# A minibinder against a serine- and leucine-rich surface of a DUF4325 protein

The target, a bacterial DUF4325 domain-containing protein, offers a site where leucines lie among serines, charged side chains and exposed loop backbone. A binder has to cover the hydrocarbon while giving the polar groups partners to replace their water. All structures here are models, and every verdict on binding is computed rather than measured.

Target sequence: MELKKILGSSLATNPKQGKSFFSSLNKAAKGSNEIEISFEGIELLSSAFLNESIGKFVMMFPDKESNVKFIYPSDQPIFETKVNDVLDNVKMGDKYDEWLENAQTH

Starting binder: SKELKAKLKELKRLLNDLIDMPDPSPPSLDKIVAIGSKILDIVEEDPDVEYSEKVIEILEFAASFLKKHKITDVEFFKKLKKFKKKQ

A model of the two together, with the target as the first chain:
């Protein structure tokens, strides 16, 4: 999935874009077990966008996190940090704890 | 246009740092103004058509960000308006 093509913009900066991308993630997850998200061509990236898209997806589907791969532009090293920070915050939540407990007992 | 590329990279890095802050500091907002104004000075003296759309997109975001944080009365906005008319 190429984020720039899906958004029609090099700016991934607001929650409305995040909701749109979340819908695309849900559709992709129905068609495949593996999702690759490319940030190539993105110039600006906000936590507001990430929380409403990737963060929400992993929060709602913790079992699918390991199936999501990321491609980052080499000239924007902060993007990986932002994505990792959002995912780390999700993993502190009750839904992720429930998933982890089930995986250990089942 | 090494200087333009370097200033655009600096502005993008600053914006990516500040976009997630609910209350960016006044010095950090002043830095956006300074870098944005410098970029507009560079492109006025030596316009690079290859970067025109990217420059406009990033600077328009910077302008919106500055307005969101109540910075409205700086030369940056006039320079941006002039540059956009030339495109």
């Amino acid at each position: 999935m190429e984020l720039k093509k899906i958004l029609g913009s090099s700016l991934a900066t607001n929650p409305k874009q995040g909701k749109s991308f979340f819908s695309s993630l849900n559709k992709a997850a129905k068609g495949s077990n593996e999702i690759e998200i490319s940030f190539e061509g993105i110039e600006l990236l906000s936590s507001a966008f990430l929380n409403e898209s990737i963060g929400k997806f992993v929060m709602m589907f913790p079992d699918k996190e390991s199936n999501v791969k990321f491609i980052y532009p080499s000239d924007q090293p902060i993007f990986e940090t932002k994505v990792n920070d959002v995912l780390d915050n999700v993993k502190m939540g009750d839904k992720y704890d429930e998933w982890l407990e089930n995986a250990q007992t089942h | 246009s090494k200087e333009l590329k370097a200033k655009l990279k600096e502005l993008k890095r600053l914006l990516n740092d500040l976009i997630d802050m609910p209350d960016p500091s006044p010095p950090s907002l002043d830095k956006i103004v300074a870098i944005g104004s410098k970029i507009l000075d560079i492109v006025e003296e030596d316009p690079d058509v290859e970067y025109s759309e990217k420059v406009i997109e990033i600077l328009e975001f910077a302008a919106s960000f500055l307005k969101k944080h109540k910075i409205t009365d700086v030369e940056f906005f006039k320079k941006l308006k002039k540059f956009k008319k030339k495109q």

The binder uses helix 1, the loop after it, and helix 3. Each step makes several replacements in the parent, the best design so far.

## The target's Ser10 loop and Glu43

Step 1 combines Lys12Met and Glu57Tyr, which are predicted to hinder binding severely. In the parent, Lys12 on helix 1 forms a salt bridge with target Glu43, while Glu57 on helix 3 hydrogen-bonds to target Ser10 and rests against Leu11. Both charges go, and the variant has no reliable docking, so I cannot divide the blame.

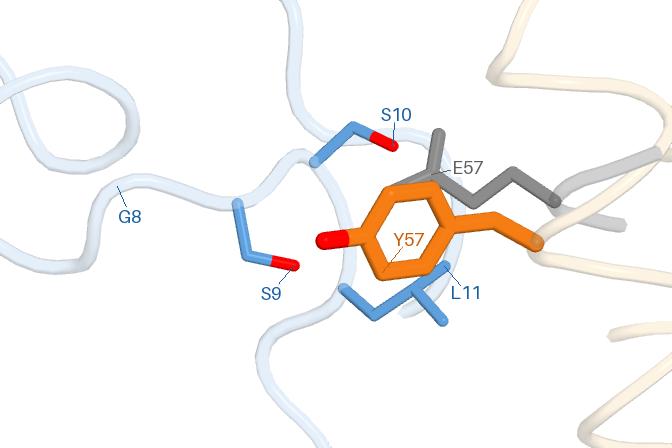
Glu57Tyr overlaid on the parent's pose near target Ser9, Ser10 and Leu11, with the old side chain gray, the new orange and the target blue. Dashes in these pictures mark polar contacts in a single prediction; the text goes by what most predictions agree on, which may be fewer bonds.

Under Glu57Ser and Phe61Met in step 2, predicted affinity falls steeply. Met61 keeps the phenylalanine's contacts with target Leu11, Thr13 and Leu44, but Ser57 loses the bond to Ser10 and only grazes Leu11. Serine seems too short, though methionine may also pack less well than a ring.

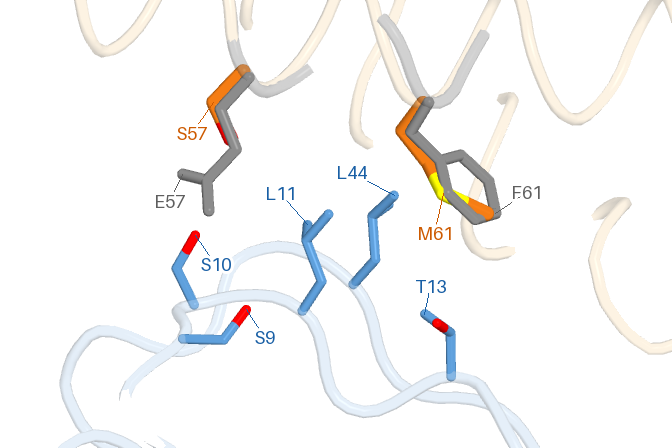
Phe61Met and Glu57Ser beside target Ser10, Leu11, Thr13 and Leu44.

The step 3 variant, Ile19Ser with Asp20Glu and Glu57Arg, probably binds far worse. Ser19 gives up the isoleucine's packing on target Thr13 and Ser46. In the binder's loop, Asp20 bonds to the side chain and backbone of target Ser47 and pairs with Lys82; the longer glutamate merely brushes them. Arg57 finds hydrogen bonds to target Ser9 and Thr13, and helix 3 gains some packing, but binder Leu15 and Asn16 lose some, suggesting a shifted fit.

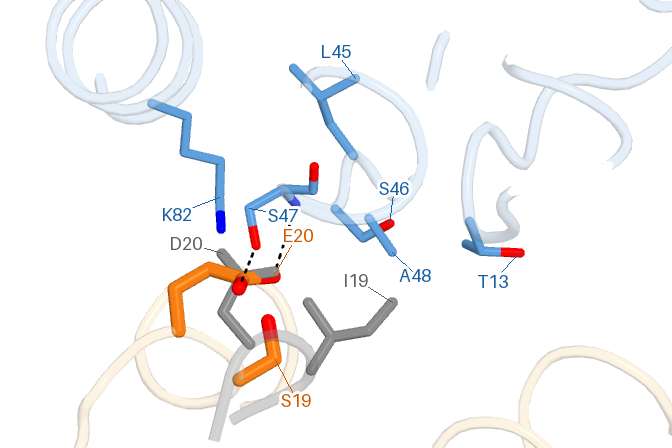
Asp20Glu and Ile19Ser near target Thr13, Ser46, Ser47 and Lys82.

With Lys12Arg and Glu57Ile in step 4, the binder is expected to hold the target much less firmly. No convincing complex emerges. Arginine preserves the charge facing target Glu43, whereas isoleucine cannot hydrogen-bond to Ser10, so I lean toward position 57 as the cause.

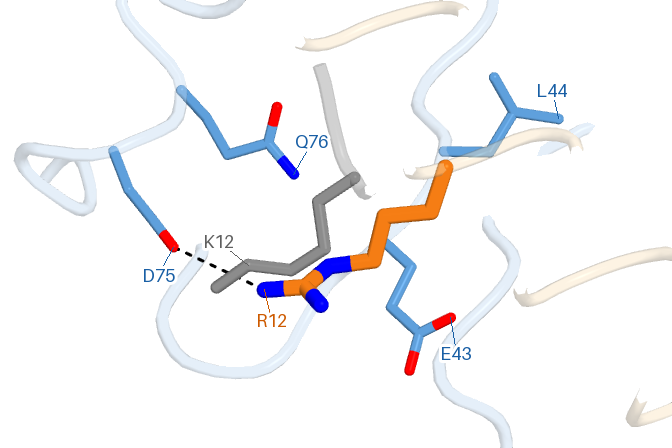
Lys12Arg near target Glu43, Leu44, Asp75 and Gln76.

Step 5 brings Lys12Trp, Glu57Asn and Phe61Met, and computed affinity drops far below the parent's. The binder's placement becomes uncertain. A bulky indole beside target Glu43, a shorter reach toward Ser10 and the missing ring over Leu44 could each contribute.

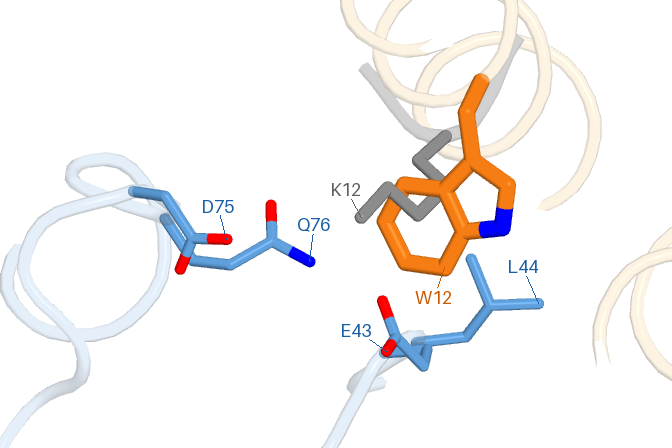
Lys12Trp overlaid on the parent's pose near target Glu43 and Asp75.

## Around target Leu44, Ser47 and Lys82

In step 6, the predicted effect of Asp17Tyr and Asp20Gln is strongly detrimental. The variant finds no settled position. Asp17, on helix 1, only skims target Ile78, so the more evident sacrifice is Asp20: glutamine is longer and has no charge to offer target Lys82.

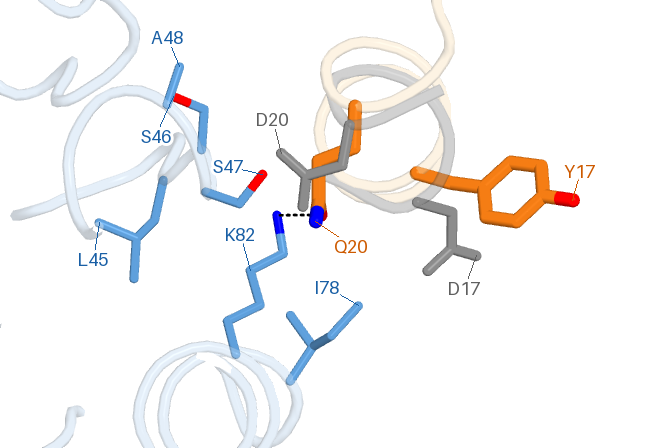
Asp20Gln and Asp17Tyr near target Ser47, Ile78 and Lys82.

Step 7 pairs Lys12Leu with Asn16Asp, which should hinder binding greatly. The parent's Asn16 hydrogen-bonds to the backbone of target Glu43 and Leu45, packs against Leu44 and Ile78, and bonds through its own backbone to Lys82. Aspartate has the same shape but lacks the amide's hydrogen-bond donor, which may explain why no trustworthy docking remains.

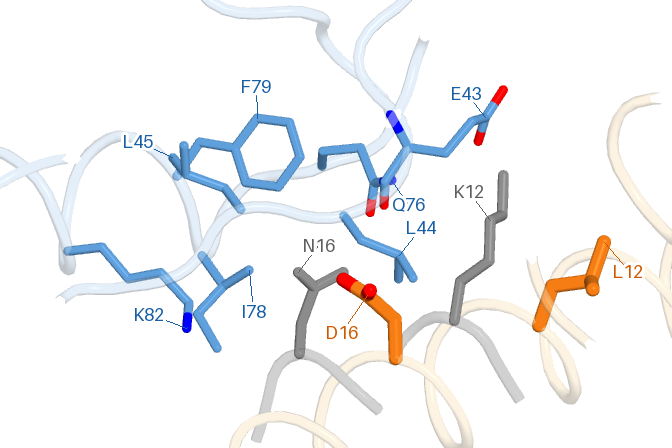
Asn16Asp and Lys12Leu overlaid on the parent's pose near target Glu43, Leu45 and Ile78.

Under Asp20Ile, Glu57Leu and Phe61Met in step 8, modelled affinity moves sharply downward. The pose is unresolved. Hydrocarbon replaces the carboxylates serving target Ser47, Lys82 and Ser10, and would presumably cover those groups without satisfying them.

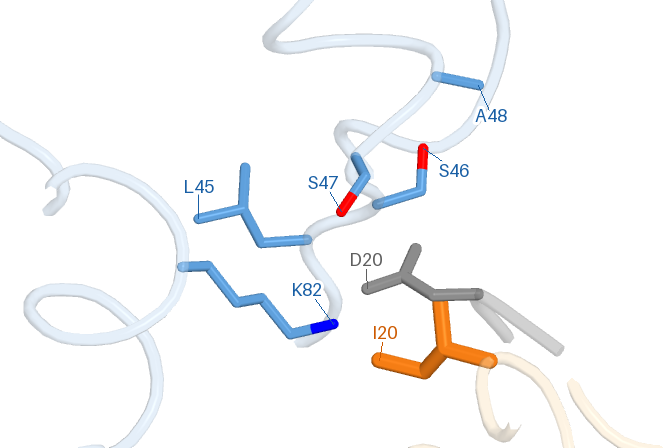
Asp20Ile overlaid on the parent's pose near target Ser47 and Lys82.

The step 9 variant, carrying Leu15Arg, Asp17Val and Glu57Lys, probably binds much worse. It cannot be placed with confidence. Arginine puts a charge where helix 1's Leu15 meets target Leu44, and lysine cannot accept a hydrogen bond from Ser10. Valine's share is unclear.

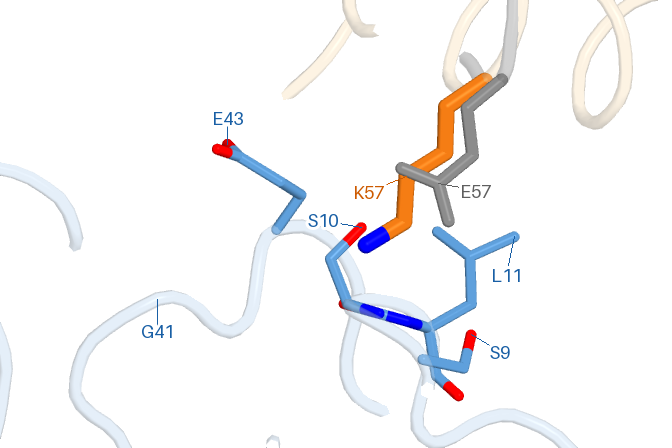
Glu57Lys overlaid on the parent's pose near target Ser10, Leu11 and Glu43.

With Asn16Phe, Ile19Gln and Glu57Gln in step 10, the predicted grip is far weaker. There is no dependable complex to inspect. Phenylalanine cannot take over the bonds to the target's backbone, and the glutamines replace a hydrophobe over target Thr13 and a charge beside Ser10.

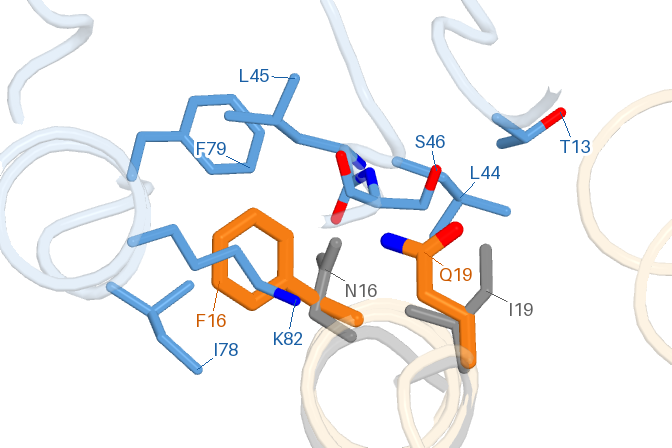
Asn16Phe and Ile19Gln overlaid on the parent's pose near target Thr13, Leu45 and Ser46.

Step 11 introduces Leu15Phe, Asn16Glu and Glu57Lys, and expected affinity decreases greatly. The docking is again in doubt. Position 15 stays hydrophobic but grows against target Leu44, position 16 loses its side-chain donor, and position 57 reverses charge.

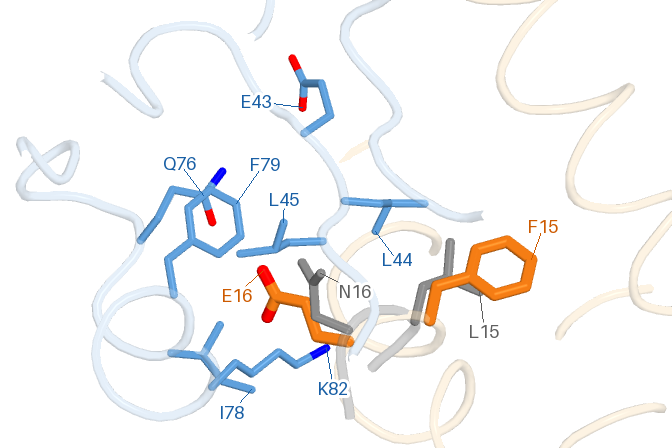
Asn16Glu and Leu15Phe near target Glu43, Leu44, Leu45 and Ile78.

## The rim at target Ile78 and the binder's scaffold

In step 12, the predicted effect of Asp17Leu and Ser25Pro is beneficial, and this variant becomes the parent. Leu17 touches target Ile78 as lightly as the aspartate did, and loop residue 25 has no persistent target contact before or after, so these contacts do not explain the gain. Leucine may suit the helix and its nonpolar neighbor better, or proline may stiffen the loop.

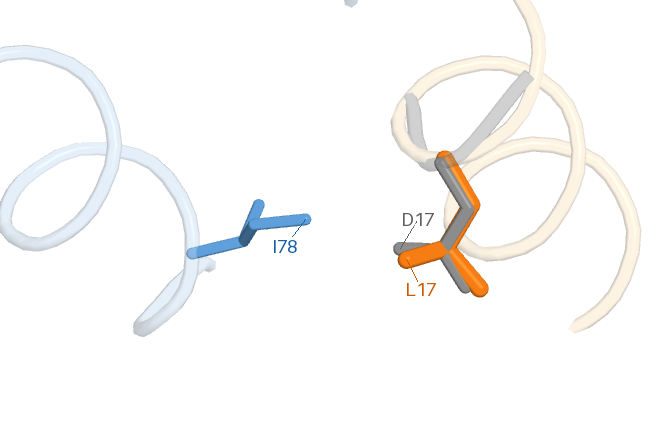
Asp17Leu beside target Ile78.

Step 13's Ile32Val and Val43Ala are predicted to be roughly binding-neutral, and the parent stays. Both trim side chains on binder helix 2 that make no lasting contact with the target in either form.

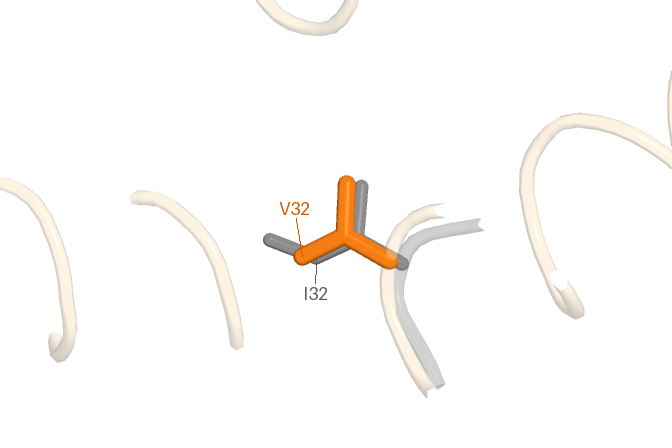
Ile32Val, with no target residue near enough to draw.

## Helices 1 and 3 across the target's loops

Under Lys12Gln, Leu15Glu and Glu57Gln in step 14, computed affinity plunges. The binder has no well-defined position. In this parent, Glu57 bonds to target Ser9 as well as Ser10, and a neutral amide may be a poorer partner. Glu15 also brings a charge against target Leu44.

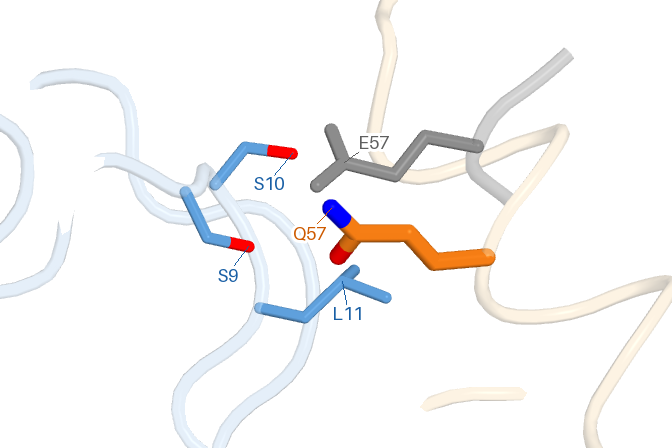
Glu57Gln overlaid on the parent's pose near target Ser9, Ser10 and Leu11.

The step 15 variant, Glu57Asn with Phe61Lys, probably binds far worse. Neither new residue keeps steady contact with the target. Binder Lys54 leaves target Glu43 and hydrogen-bonds to Thr13, while binder Ile58 also loses its packing on Glu43. Helix 3 appears to slip without its carboxylate and ring.

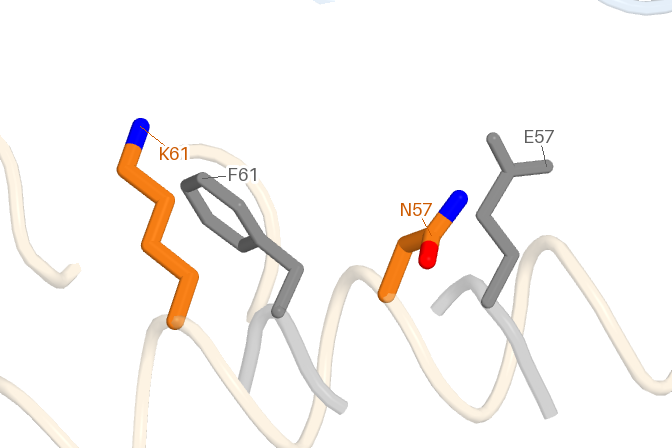
Glu57Asn and Phe61Lys, with the parent laid onto the new pose and no target residue near enough to draw.

With Asn16Tyr, Asp20Tyr and Phe61Asn in step 16, the binder is predicted to hold on much less firmly. No credible arrangement is found. Large rings replace compact polar groups at target Leu45 and Ser47, while a small amide replaces the ring over Leu44, plausibly mismatching each spot.

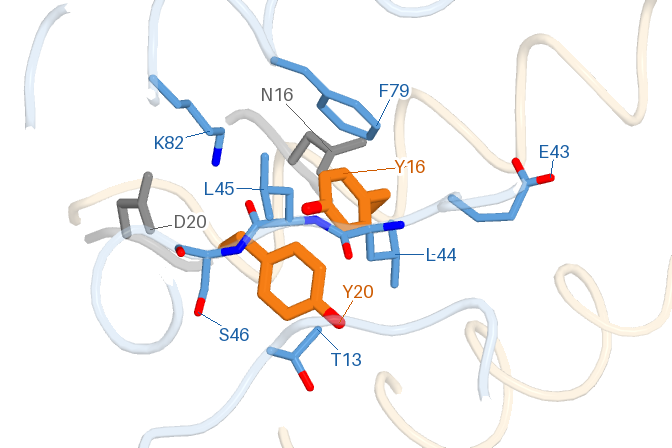
Asn16Tyr and Asp20Tyr overlaid on the parent's pose near target Glu43, Leu45, Ser46 and Lys82.

Step 17 makes Lys12Ala, Glu53Gly and Lys54Thr, and predicted affinity rises above the parent's, so all are kept. Both lysines' salt bridges to target Glu43 disappear: Ala12 just skims Glu43 and Leu44, while Thr54 still packs on Glu43. Position 53 has no steady contact either way. Elsewhere, binder Lys9 gains a salt bridge to target Asp75, and Glu57 adds a bond to the Ser10 backbone. Smaller side chains may let the helices seat better, though no single replacement can take the credit.

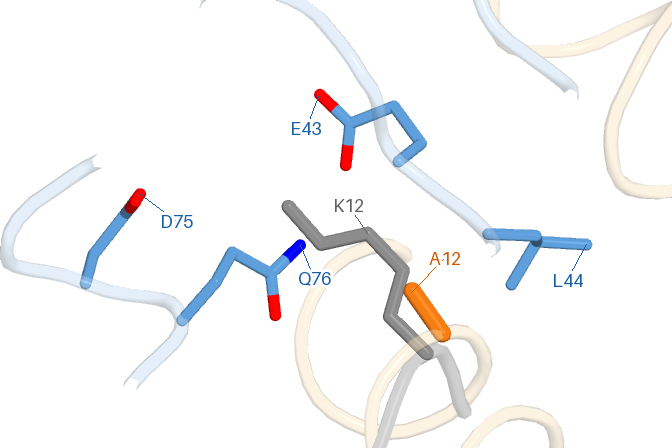
Lys12Ala near target Glu43, Leu44, Asp75 and Gln76.

## What the target asks of a binder

The best design comes from step 17 and carries Lys12Ala, Asp17Leu, Ser25Pro, Glu53Gly and Lys54Thr. It is confidently modelled and predicted to bind better than the start.

Final binder: SKELKAKLKELARLLNLLIDMPDPPPPSLDKIVAIGSKILDIVEEDPDVEYSGTVIEILEFAASFLKKHKITDVEFFKKLKKFKKKQ

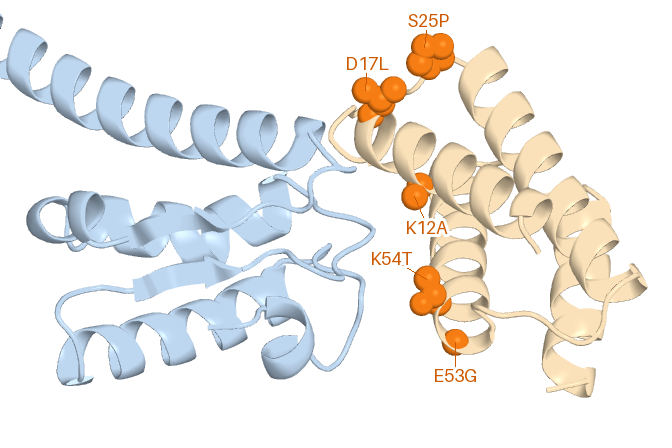
The final complex, target pale blue and binder pale orange, with side chains changed from the start as orange spheres.

The predictions favor keeping the binder's polar anchors: an amide at 16 for the backbone of target Glu43 and Leu45, a short carboxylate at 20 for Ser47 and Lys82, and a longer one at 57 for Ser9 and Ser10. Every large predicted loss changes at least one of these, although none is tested alone.

Around them, the models favor hydrophobic cover from binder Leu15, Ile19 and Phe61 over target Leu44 and Thr13, with Leu17 now packing on Ile78. Salt bridges to target Glu43 appear dispensable: small residues at 12 and 54 serve, with Ile58 packing there and Lys9 reaching target Asp75. The predictions argue against changing the anchors' length or charge, replacing them with hydrophobes, or putting charges into the packing around target Leu44.